Engineer: How does a minibinder grip a surface where aromatic and aliphatic side chains lie among many charged ones? The site spans strands and acid-rich loops of a DUF3710 domain-containing protein from Agromyces.

The target sequence is: MTLLRYVRADGRRVPAEYETVEVDPDGRLAGWRSVAVGAVGSFEGAIADDEVDDLRALVERAQAAPAPGAIRRPGAASETLELGDGSAVEVAGLDPADDPAWSELVARGRDLLERQGAFPVAAIGLDAERGRLELLGTHRLELDLSDAVVTRYGWMPDGALAGEASAPLDAGGRVRAEPGWSLELPPAGEGLPSDAAVQTVVRFAIVAAGTSVAVEVATEPPD

The 83-residue starting binder is: MKETYRAKVIDEDGEEVELLITIDYRENKRGEPIMAVVFREIDEDGEPTKPFARRILFKERDVENYIAHKLLGFPEVLELEKL

Analyst: It has to cover nonpolar surface without stranding charges away from water. All structures and binding changes here are computed, not measured, and reflect how a model rates each predicted interface.

Engineer: What does M35Y/K50W do, in the binder's third strand and a loop?

Analyst: It is predicted to improve binding and is carried forward. The starting binder has no reliable placement, whereas Trp50 now rests against target Pro157 and Asp158. An indole suits a proline ring, and binder Tyr35 makes no consistent contact, but the two mutations arrive together, so neither gets sole credit.

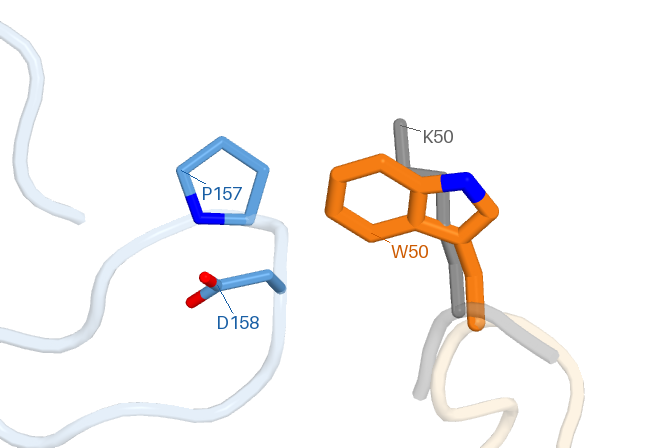
K50W is shown by target Pro157 and Asp158, with the old side chain gray, the new one orange and target residues blue. Dashes in these pictures mark polar contacts in a single prediction; only those that persist from model to model count as bonds in the text.

Engineer: And R30S/F58I, both in loops?

Analyst: That mutant ranks far worse and cannot be placed reliably. Binder Arg30 gives up a hydrogen bond to target Thr151, and binder Phe58 its packing against target Tyr153, Val201 and Ala218. Either loss could be responsible.

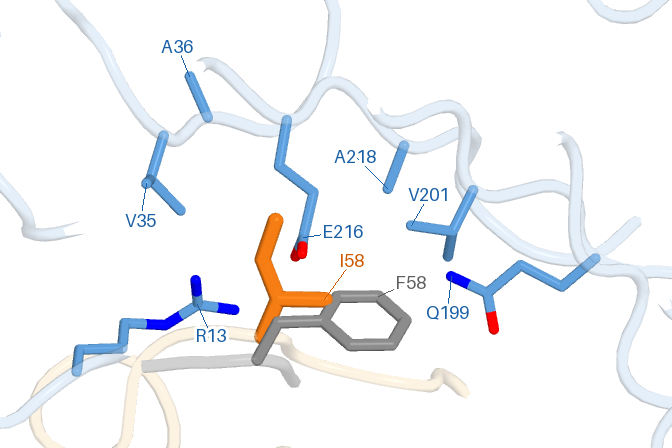
F58I is shown with target residues including Arg13, Val201 and Ala218.

Engineer: What about E32Y/I56Y, in the third and fourth strands?

Analyst: Predicted binding is greatly reduced, with no dependable arrangement. In the best design so far, Glu32 pairs with target Arg203, and Ile56 nestles against target Tyr153, Trp155 and Leu161. One tyrosine removes the salt bridge and the other may crowd that patch, but their effects cannot be separated.

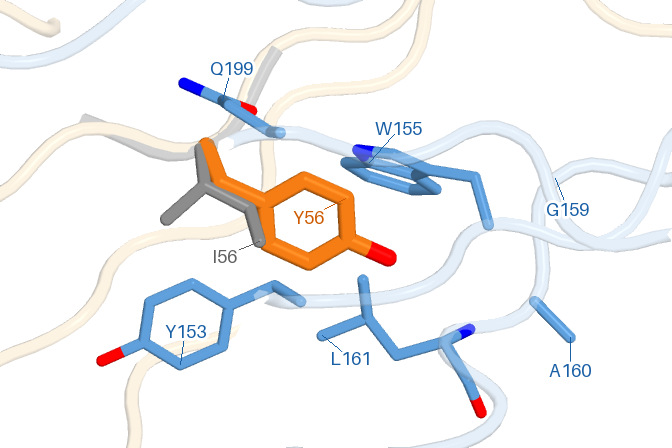
I56Y is overlaid on the earlier design's pose, near target Tyr153, Trp155 and Leu161.

Engineer: How does R30H fare alone?

Analyst: It is predicted to bind far worse, and its placement becomes uncertain. Although binder Arg30 sits near the similarly charged target Arg203, its reach to target Thr151 may outweigh that repulsion in this design.

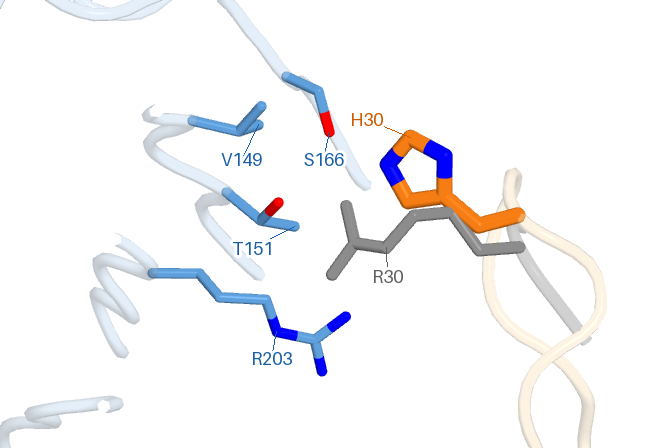
R30H is shown with target Val149, Thr151, Ser166 and Arg203.

Engineer: What does I56L do in the fourth strand?

Analyst: It ranks better and joins the best design so far. Leucine keeps the packing against target Tyr153 and Trp155 and the backbone hydrogen bond to Gln199, though contact with Leu161 drops away. Moving the side chain's branch point may ease the fit against the rings, but the contacts show no obvious gain.

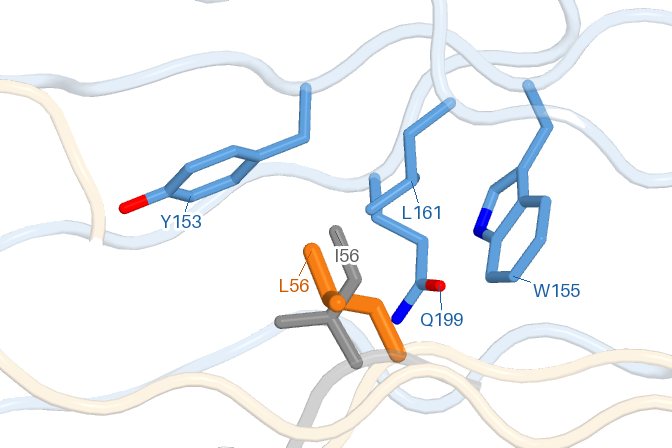
I56L is shown with target Tyr153, Trp155, Leu161 and Gln199.

Engineer: And R61L, in the binder's first helix?

Analyst: It is predicted to impair binding. Leucine removes a positive charge from beside target Arg8, but also loses the packing there and finds no stable partner. Contacts shift elsewhere too, with binder Val38 leaving target Trp155 for Gly159, so the cost may not be local.

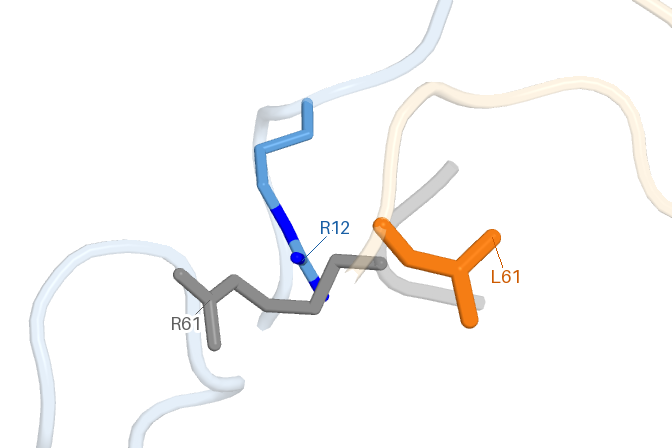
R61L is shown near target Arg12, with the old binder overlaid on the new pose.

Engineer: What happens with V38R, in the third strand?

Analyst: The mutant ranks far worse, with no trustworthy docking. Binder Val38 ordinarily lies against target Trp155, and a long, charged side chain probably fits poorly where that compact hydrocarbon sits.

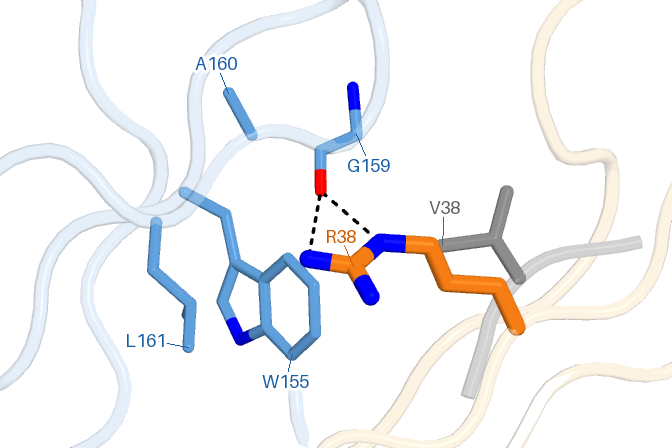
V38R is shown with target Trp155, Gly159, Ala160 and Leu161.

Engineer: How about R26Q/K70M, in the second strand and the helix?

Analyst: Predicted binding is reduced. Binder Arg26 lies against target Leu161, which the shorter glutamine only grazes, while methionine loses binder Lys70's faint contact with target Asp223. Either mutation could contribute.

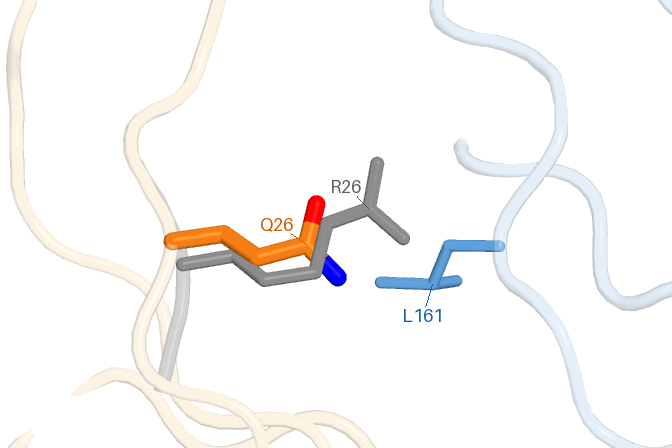
R26Q is shown beside target Leu161.

Engineer: What does R61K do?

Analyst: It is predicted to bind far worse. Lysine keeps the charge but not the contact with target Arg8, and binder Ala36 separates from target Leu161. Charge alone seems insufficient, though these small changes hardly explain so large a drop.

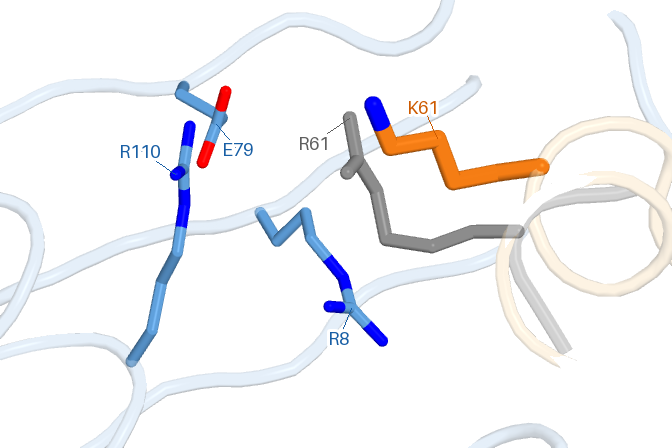
R61K is shown with target Arg8, Glu79 and Arg110.

Engineer: And K29F, in a loop?

Analyst: It ranks far worse, and the model cannot settle on a complex. Binder Lys29 lies along target Glu164, making hydrogen bonds that involve both backbones. A bulky ring may disturb that close polar pairing.

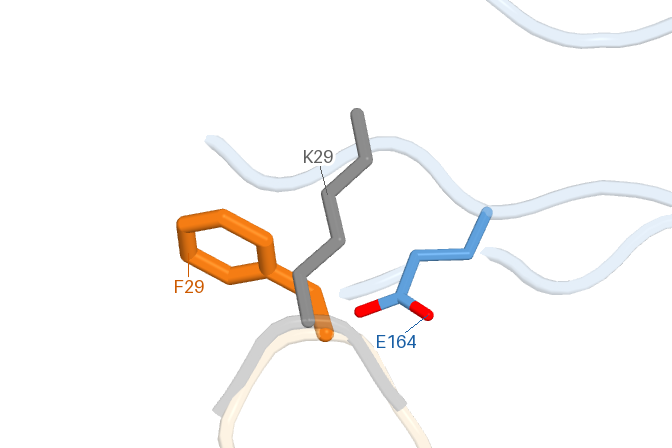
K29F is shown beside target Glu164.

Engineer: What comes of R55I, in the fourth strand?

Analyst: Predicted binding is sharply reduced, leaving no reliable placement. Binder Arg55 only brushes target Trp155, Gln199, Glu220 and Pro221, so lost contacts explain little. Isoleucine's branching next to the backbone may fit badly here.

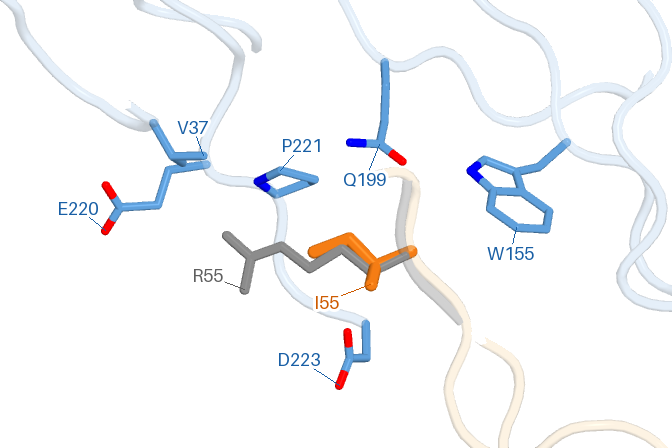
R55I is overlaid on the earlier design's pose, near target Trp155, Gln199, Glu220 and Pro221.

Engineer: And R55F?

Analyst: It is predicted to bind far better and is carried forward. Where arginine makes glancing contact, phenylalanine settles against target Gln199, Thr219, Glu220, Pro221 and Pro222. A flat ring plausibly complements this proline-rich stretch. Elsewhere, binder Trp50 gains a hydrogen bond to the backbone of target Pro157, binder Asn65 gains one to target Glu114, and binder Arg61 meets target Arg110.

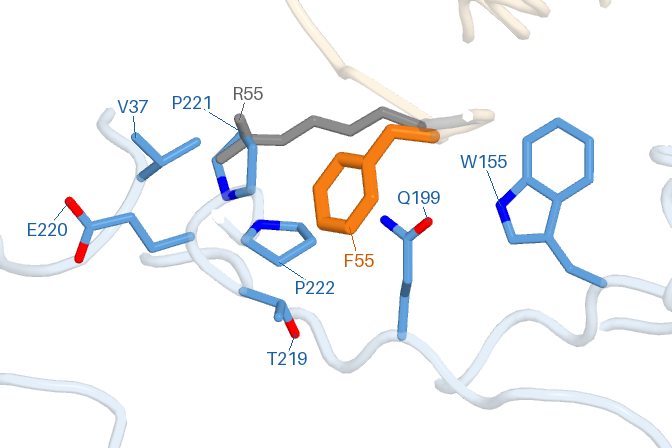
R55F is shown with target residues including Gln199 and Thr219 through Pro222.

Engineer: What does F55Q do at that position?

Analyst: It ranks far worse. Glutamine hydrogen-bonds to target Gln199 and still touches Pro221, but covers less of the loop, and the binder's helix loses target Arg110 and Glu114. The new hydrogen bond apparently cannot replace broad packing.

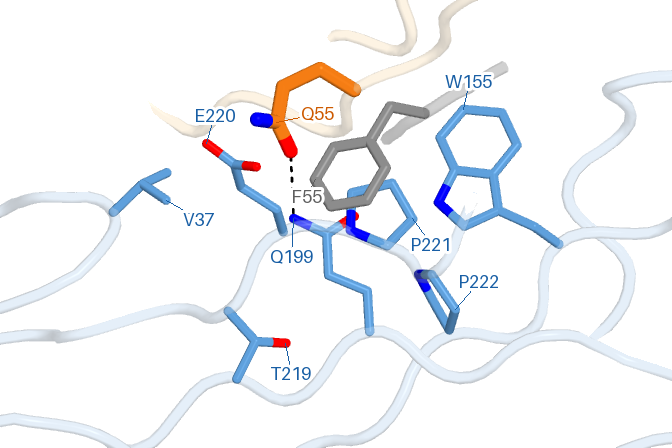
F55Q is shown with target residues including Gln199 and Pro221.

Engineer: How about K29S/H69N, in a loop and the helix?

Analyst: Predicted binding is essentially unchanged, and the pair is not kept. Binder Ser29 preserves hydrogen bonding to target Glu164, suggesting that polar pairing matters more there than positive charge. Binder Asn69 loses only histidine's marginal contact with target Asp223.

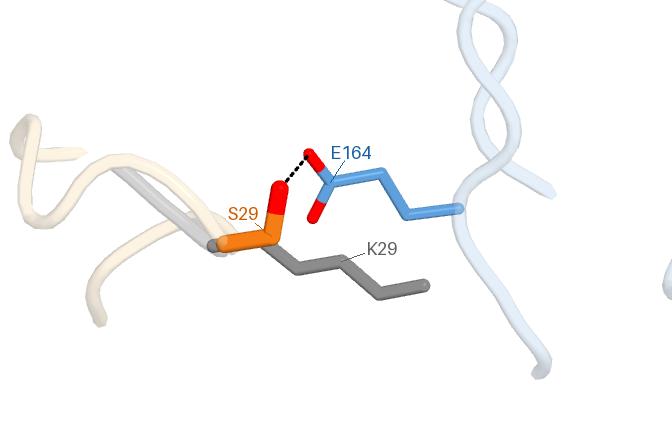
K29S is shown beside target Glu164.

Engineer: And N28I, in the second strand?

Analyst: It is predicted to impair binding greatly, with no dependable docking. Binder Asn28 both touches and hydrogen-bonds to target Tyr153. Isoleucine is similar in size, but its side chain cannot make that bond, a likely reason for the loss.

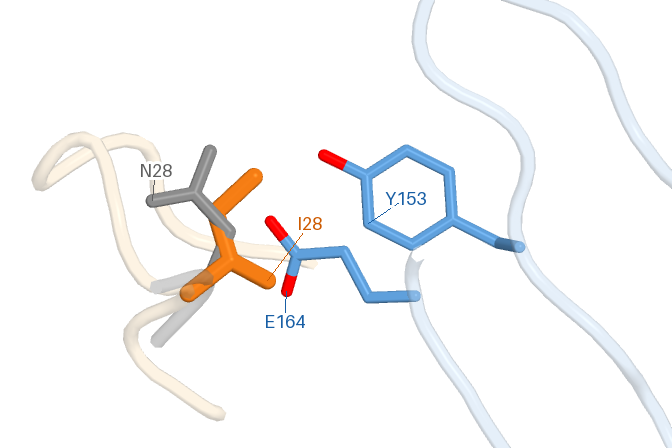
N28I is overlaid on the earlier design's pose, beside target Tyr153 and Glu164.

Engineer: What happens with D62S, in the helix?

Analyst: It ranks worse. Binder Asp62 only skims target Val37, and serine has no lasting contact. The effect may be indirect, since binder Arg61 loses its packing against target Arg110, and binder Trp50 its hydrogen bond to target Pro157.

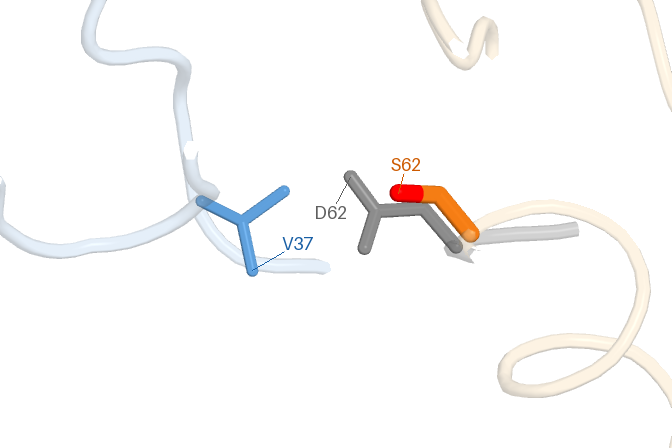
D62S is shown beside target Val37.

Engineer: How does F55K fare?

Analyst: It is predicted to bind far worse. Lysine forms a salt bridge with target Glu220 but gives up the packing against Gln199, Thr219 and both prolines. Acidic as this loop is, it seems to reward aromatic coverage over an opposite charge.

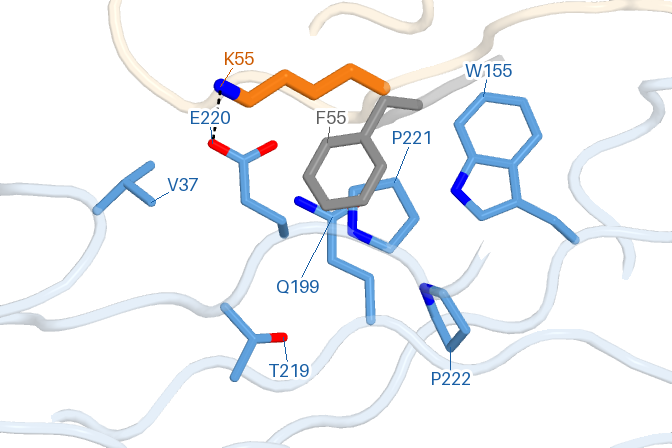
F55K is shown with target residues including Glu220, Pro221 and Pro222.

Engineer: And R30G/R61K?

Analyst: Predicted binding is reduced. By now binder Arg30 merely sits near target Arg203, and glycine makes no stable contact, while binder Lys61 lies against target Arg8 instead of Arg110. A looser loop or the shifted helix contact could be responsible.

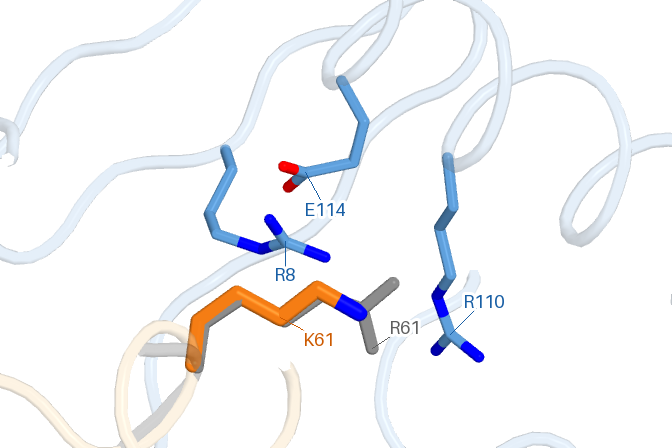
R61K is shown with target Arg8, Arg110 and Glu114.

Engineer: Which design is best overall?

Analyst: The one carrying M35Y/K50W/R55F/I56L. It ranks far better than the start and has a confidently predicted interface.

Its sequence is: MKETYRAKVIDEDGEEVELLITIDYRENKRGEPIYAVVFREIDEDGEPTWPFARFLLFKERDVENYIAHKLLGFPEVLELEKL

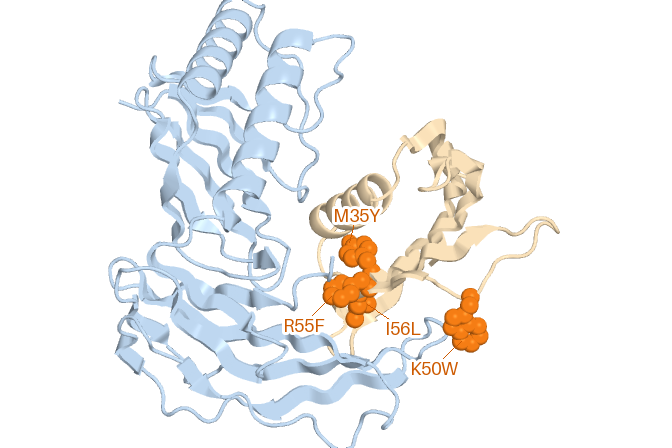
The whole final complex is shown with the target pale blue, the binder pale orange and side chains that differ from the start as orange spheres.

Engineer: What does this target want from a binder?

Analyst: The predictions favor a closely fitted nonpolar center. Binder position 55 does best with phenylalanine against the target's Pro221 loop, and position 56 with leucine against target Tyr153 and Trp155. Compact binder Val38 also covers that tryptophan. Binder Trp50 and Phe58 add rings against target Pro157 and Val201 respectively, though neither is tested alone.

Around that center, they favor polar partners: binder Asn28 for target Tyr153, lysine or perhaps serine at binder position 29 for target Glu164, and probably binder Glu32 for target Arg203. Binder Arg30 and Arg61 are worth keeping despite nearby positive charges, and so is Asp62 despite its slight contact.

They disfavor arginine at binder position 38, hydrophobic replacements at 28 and 29, and trading the ring at 55 for a polar side chain, even one that gains a hydrogen bond or salt bridge.